Fitting a nanobody to the PAN domain of EP1-like glycoprotein 3

An arginine on a target helix anchors this site, met by the starting nanobody's framework and CDR loops alike. The target is the PAN domain of EP1-like glycoprotein 3 from Arabidopsis thaliana, and the binder is a 123-residue nanobody (VHH). Every structure and binding outcome here is a computer prediction, with nothing measured.

Target sequence: CDPKTFHYFKIEGADSFMTKYNGGSSTTESACGDKCTRDCKCLGFFYNRKSSRCWLGYELKTLTRTGDSSLVAYVKAP

Starting nanobody: QVQLVESGGGLVQAGGSLRLSCAASGSTSNIASRGWYRQAPGKERELVAAIYSDGSTIYADSVKGRFTISRDNAKNTVYLQMNSLKPEDTAVYYCNFLKRRSDSYPHDYDSYWGKGTPVTVSS

Predicted complex (target, then binder):
Amino acid sequence: CDPKTFHYFKIEGADSFMTKYNGGSSTTESACGDKCTRDCKCLGFFYNRKSSRCWLGYELKTLTRTGDSSLVAYVKAP
Amino acid sequence: QVQLVESGGGLVQAGGSLRLSCAASGSTSNIASRGWYRQAPGKERELVAAIYSDGSTIYADSVKGRFTISRDNAKNTVYLQMNSLKPEDTAVYYCNFLKRRSDSYPHDYDSYWGKGTPVTVSS
Repeated sequence: CDPKTFHYFKIEGADSFMTKYNGGSSTTESACGDKCTRDCKCLGFFYNRKSSRCWLGYELKTLTRTGDSSLVAYVKAP
Repeated sequence: QVQLVESGGGLVQAGGSLRLSCAASGSTSNIASRGWYRQAPGKERELVAAIYSDGSTIYADSVKGRFTISRDNAKNTVYLQMNSLKPEDTAVYYCNFLKRRSDSYPHDYDSYWGKGTPVTVSS
């Protein structure tokens, strides 16, 4: 996949059911984005800035808004 | 602008080893990740290995345990150590860098490719 074919749409205070059942990986927000960008199957990523945890999203069915500004989502959009 | 030059390819017998190098020059700040791809005749280019800014790595299943990606940030160089080579590893190997654009907060990237280095593994 060519990274010039999409951009990330940022959603502050966003969560997904996936973050409850997957502990994520410890990394930086930048590296989290890099991993999703290189992975052609990745649809977006979630990052908890307080815990420094990264989740790669392969389904976006359960995206919800929260009041927790430490949790952010980035969704690939054309 | 980033220029990538691969080296280290060649002809090797099955079971042998090669070490590929990819030297980067130009504007090498904001490199997000570095990767190795390969393309065999008549096949699509495929990811072999990548290393991210946090030091983590990924590998194609077909090379796990045999290939190791590494980097030397002082030399702006990424390496691929290829051990226990098989005829199926015969391909042109390409280096790829993803660089974050410095003028954007969205995760926007430019992709840079080397010209490739051929690897032939004889049985």

Numbering runs sequentially along each chain, without an antibody scheme. That arginine is the target's R38, which hydrogen bonds with the binder's S33, Y37 and N96. On the same helix, target D34 forms a salt bridge with binder R100, and target K35 forms one with binder D54. Each candidate is an edit to the best design so far.

1. Built into the starting nanobody, D108E is predicted to leave binding about the same. In CDR3, D108 only grazes the target's H7, and the longer glutamate finds no lasting contact. Neither acid appears to contribute much, and D108 stays.

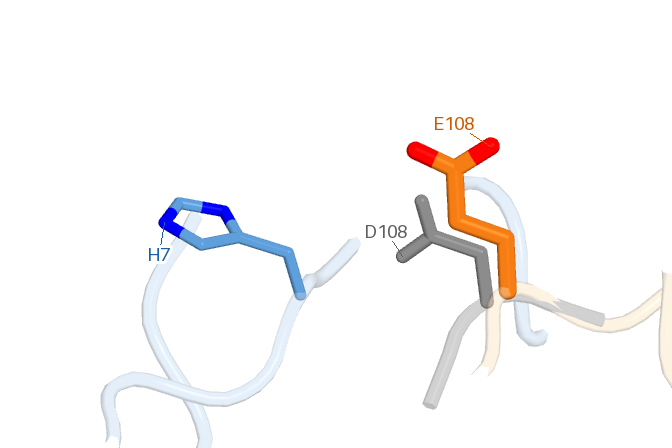
D108E beside target H7, with the old side chain in gray, the new one in orange and target residues in blue. The close-ups each come from a single predicted structure, whose polar contacts are dashed; a bond that most other predictions lack is treated as absent in the text.

2. The A32I candidate is modelled as a far worse binder than the best design so far. A32 in CDR1 rests against the target's D34, whereas isoleucine leaves the nanobody without a reliable placement. A branched side chain may need more room than the helix allows, so alanine is kept.

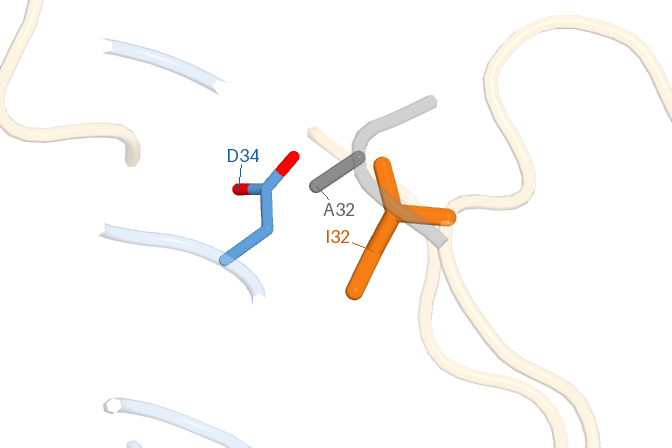
A32I next to target D34.

3. For S33D, we'd expect much weaker binding. S33 in CDR1 hydrogen bonds with the target's R38, partly through the backbone, and no convincing complex emerges with aspartate. An acid beside an arginine sounds attractive, but the fit probably depends on serine's small size and bonding geometry. The edit is dropped.

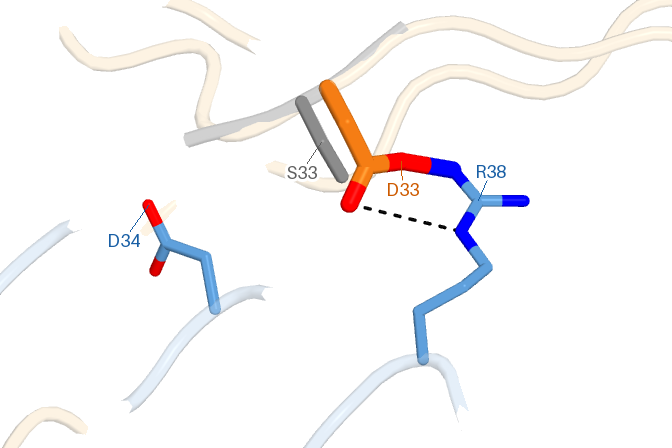
S33D with target D34 and R38.

4. With G35L present, the binder's hold is predicted to loosen sharply. G35 in CDR1 only brushes the target's R38, yet leucine makes the whole arrangement uncertain. Glycine may matter for the space it leaves open, and it stays.

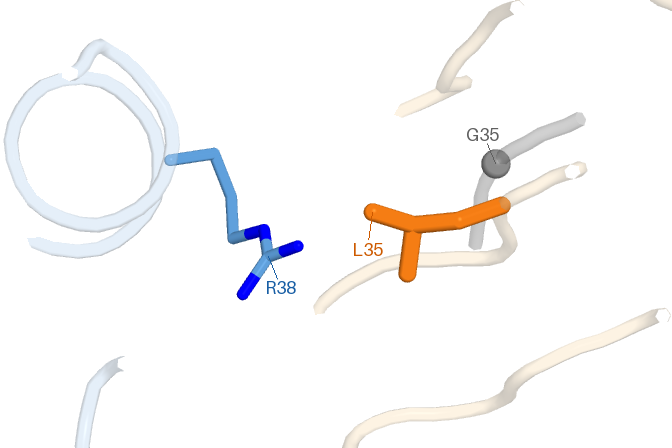
G35L near target R38.

5. For Y52T, the computed binding outlook is strongly negative. The ring of Y52 in CDR2 lies against the target's D34, K35 and R38, and the threonine version has no dependable docking position. Threonine is probably too short to cover that stretch of helix, and the edit is set aside.

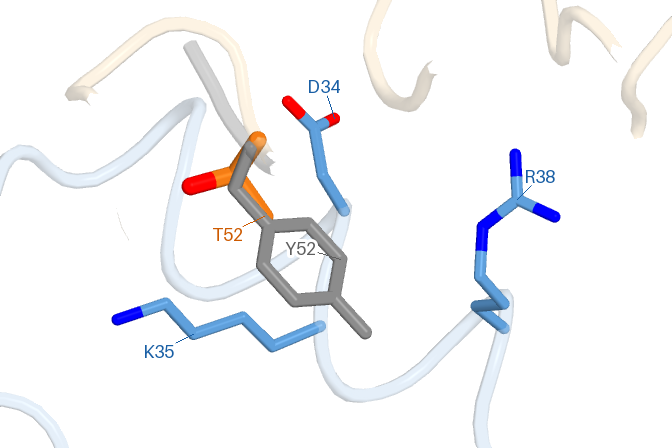
Y52T laid onto the earlier design's pose, with target D34, K35 and R38.

6. Next comes D54Y, and the result is a looser predicted binder. D54 in CDR2 hydrogen bonds with the target's T27, touches A31 and pairs with the charge of K35. Tyrosine still leans on A31 and K35 but gives up the polar links, and binder S56 loses its hydrogen bond to K35 too. Packing apparently cannot replace this network, so D54 remains.

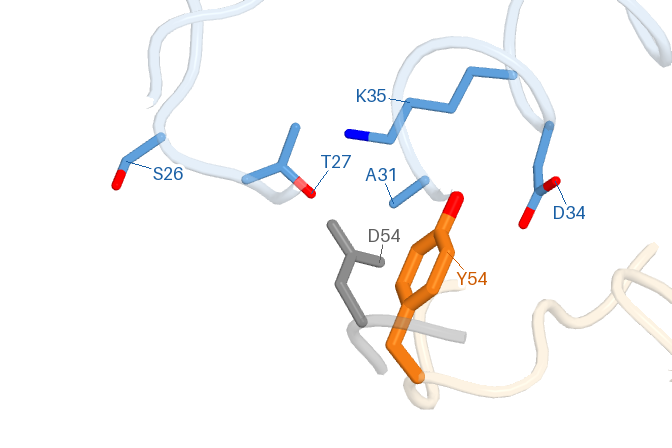
D54Y among target S26, T27, A31, D34 and K35.

7. Introduced into the best design so far, D54N greatly weakens predicted binding. Asparagine has nearly the shape of aspartate but no charge, and it yields no trustworthy complex. That points to the salt bridge with the target's K35, though the contacts don't establish why asparagine fares worse than tyrosine. Aspartate is retained.

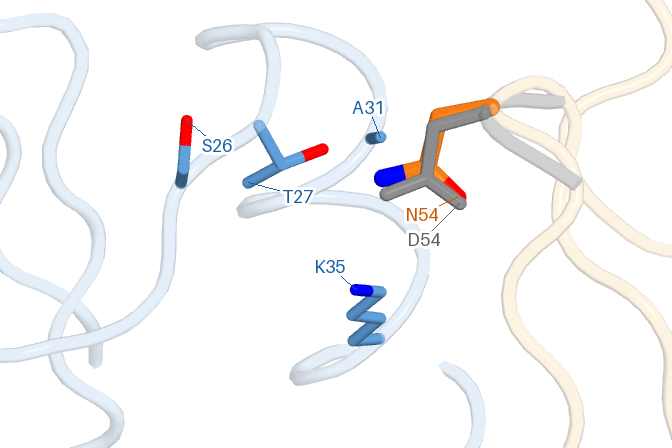
D54N laid onto the earlier design's pose, with target S26, T27, A31 and K35.

8. The S33Q candidate is predicted to be a much poorer binder. Glutamine could in principle hydrogen bond with the target's R38 as serine does, but the nanobody no longer settles into a clear position. As with aspartate, a larger polar group seems not to fit, and S33 stays.

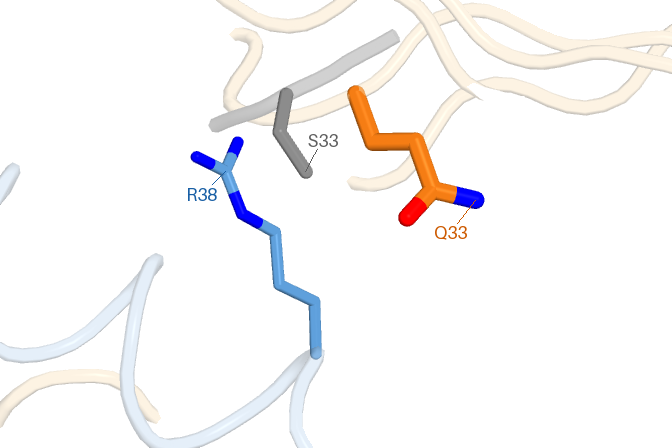
S33Q beside target R38.

9. For Y52W, expected binding is far weaker than that of the best design so far. Tyrosine's contacts with the target's D34, K35 and R38 give way to an uncertain complex. Taken with threonine, this suggests that the position needs a ring of limited size. Tryptophan is not kept.

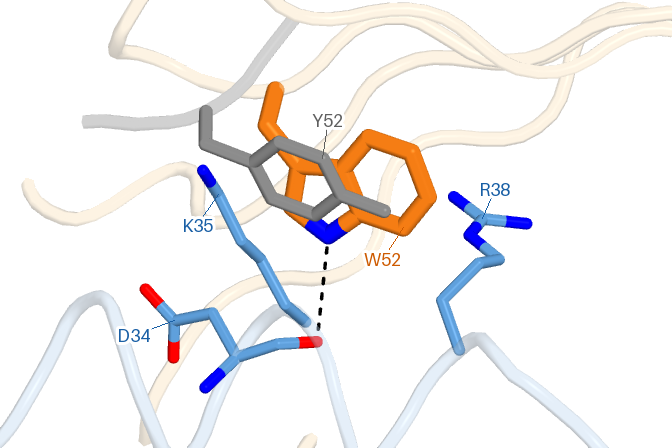
Y52W with target D34, K35 and R38.

10. Once L98W is in place, the modelled grip loosens. L98 in CDR3 sits against the target's R38, and tryptophan also reaches P3 and T37, while binder Y105 gains contact with target G33 and F45. However, the backbone hydrogen bond between binder S33 and R38 disappears, as does binder S111's contact with P3. Disturbing the arginine's setting may cost more than the added packing returns, so leucine stays.

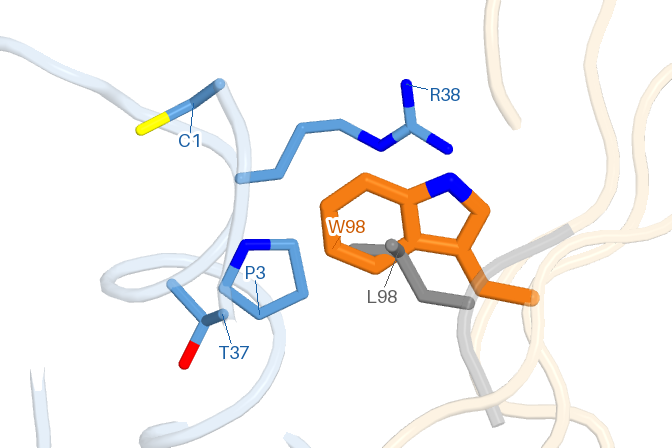
L98W with target C1, P3, T37 and R38.

11. Y109A has a negative predicted outlook for binding. Y109 in CDR3 nestles against the target's P3, D34 and T37 and hydrogen bonds with D34, while alanine merely skims target K4. Binder L98 picks up a contact with P3 as binder S111 loses one. Removing the ring and its hydroxyl likely explains the decline, and Y109 is retained.

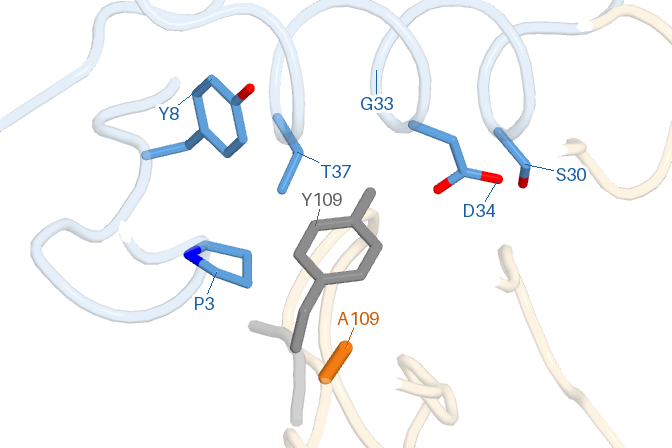
Y109A with target P3, Y8, S30, G33, D34 and T37.

12. The edit under test is H107F, and it gives a tighter predicted binder. H107 in CDR3 touches only the target's Y8. Phenylalanine keeps that contact and extends to S30, G33, F45 and Y74, and binder Y109 gains a hydrogen bond to target T37. A nonpolar ring seems better suited to this aromatic patch between helix and strands. This candidate becomes the best design so far.

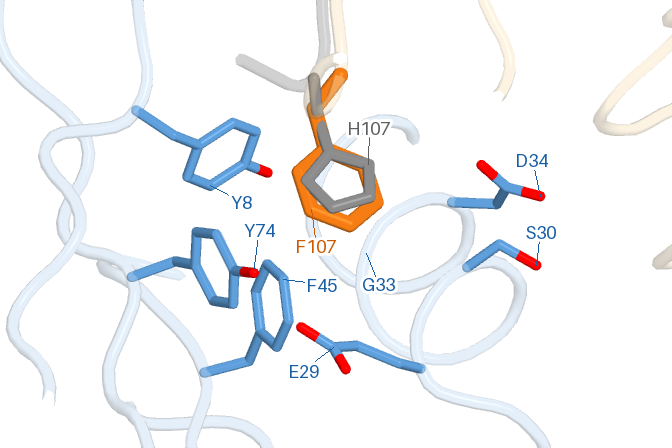
H107F among target Y8, E29, S30, G33, D34, F45 and Y74.

13. Added to the design carrying F107, A32H is predicted to loosen binding severely. Alanine's contact with the target's D34 is replaced by a complex that cannot be placed with confidence. Histidine and isoleucine differ chemically but are both bulkier than alanine, so crowding is the likely cause. A32 remains.

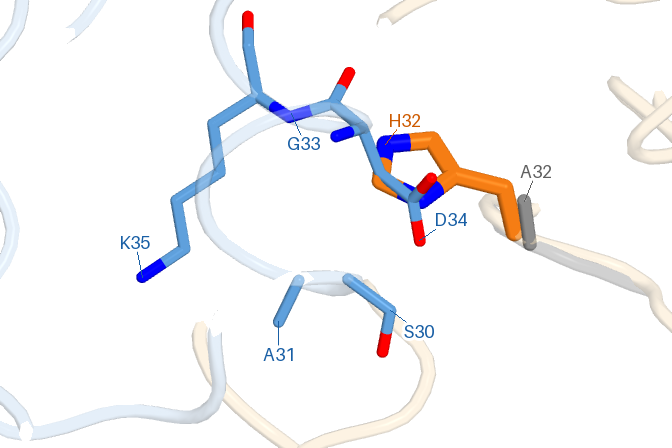
A32H laid onto the earlier design's pose, with target S30, A31, G33, D34 and K35.

14. The P106S candidate is computed to bind about as well as the best design so far. Neither proline nor serine at this CDR3 position holds a steady contact in this comparison. The neighbouring F107 picks up the target's E29 without evident benefit, and proline is kept.

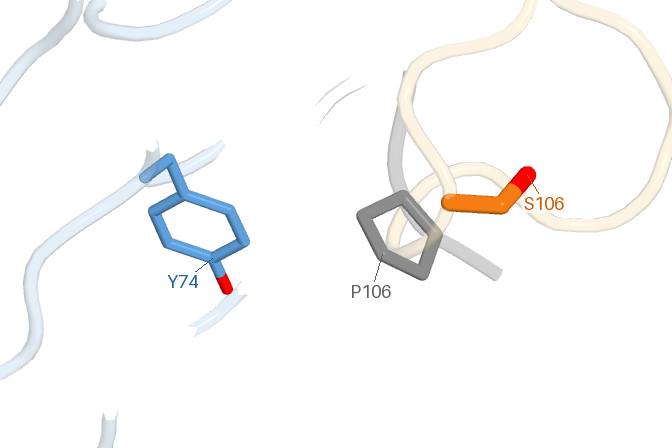
P106S with target Y74.

15. For Y52F, we'd expect stronger binding. Phenylalanine covers the target's D34, K35 and R38 just as tyrosine does. Elsewhere, binder A50 now meets R38 and binder Y105 hydrogen bonds with the backbone of target Y8, although binder Y109 no longer presses against D34. Losing the hydroxyl may let the interface settle more closely, but the ring's own contacts don't explain the gain. Y52F is carried forward alongside H107F.

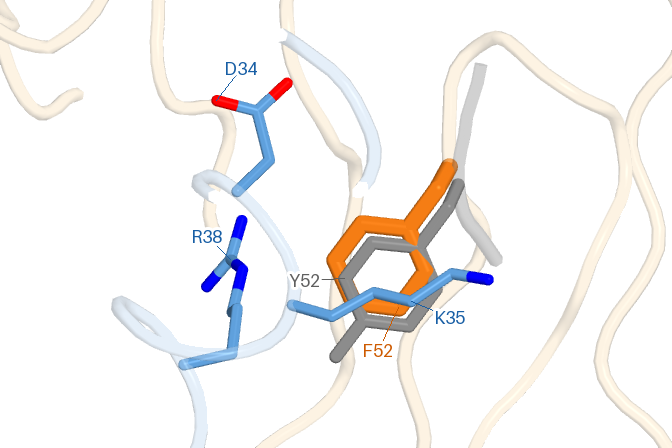
Y52F with target D34, K35 and R38.

16. With R100L, the binder's hold is expected to slacken greatly. R100 in CDR3 forms a salt bridge with the target's D34, while leucine makes no persistent contact. The recent contacts of binder A50 and Y105 vanish, and target P3 trades binder Y109 for binder Y37 and W113. The charge pair probably helps position the whole nanobody, and R100 stays.

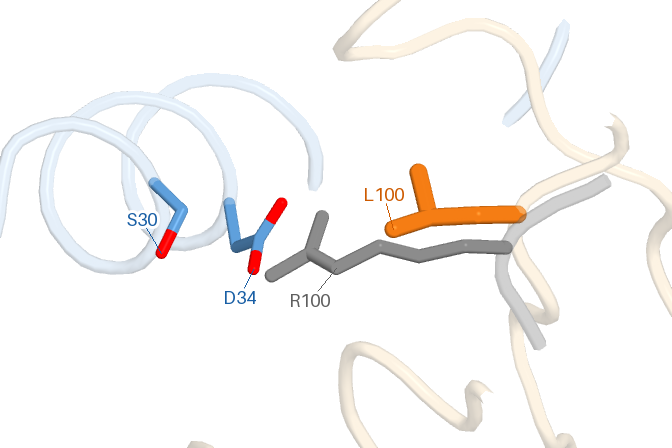
R100L with target S30 and D34.

The best design overall carries Y52F and H107F. It is predicted to bind far better than the starting nanobody, and its interface is modelled with confidence.

Final nanobody: QVQLVESGGGLVQAGGSLRLSCAASGSTSNIASRGWYRQAPGKERELVAAIFSDGSTIYADSVKGRFTISRDNAKNTVYLQMNSLKPEDTAVYYCNFLKRRSDSYPFDYDSYWGKGTPVTVSS

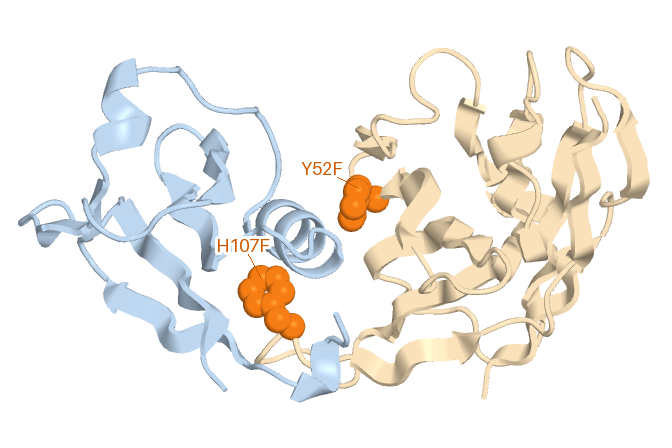
The whole final complex, with the target in pale blue, the binder in pale orange and the Y52F and H107F side chains as orange spheres.

So what does this target want? The predictions favor a close-fitting cradle for its R38, with hydrogen bonds from the binder's S33, Y37 and N96 and nonpolar walls from L47, A50, F52 and L98. They also favor opposite charges along the helix: binder R100 facing target D34, and binder D54, supported by S56, facing target K35.

Aromatic rings carry much of the rest. Phenylalanine is the preferred side chain among those tried at binder position 52, across the helix, and at 107, against the target's Y8, F45 and Y74. Tyrosine suits binder position 109, where it rests on target P3 and T37 and hydrogen bonds with D34 and T37.

The predictions argue against enlarging the binder's A32, S33 or G35, placing tryptophan at 52 or 98, stripping the ring from 52 or 109, and removing the charge at 54 or 100. Positions 106 and 108 tolerate the edits tried, with no predicted gain in binding.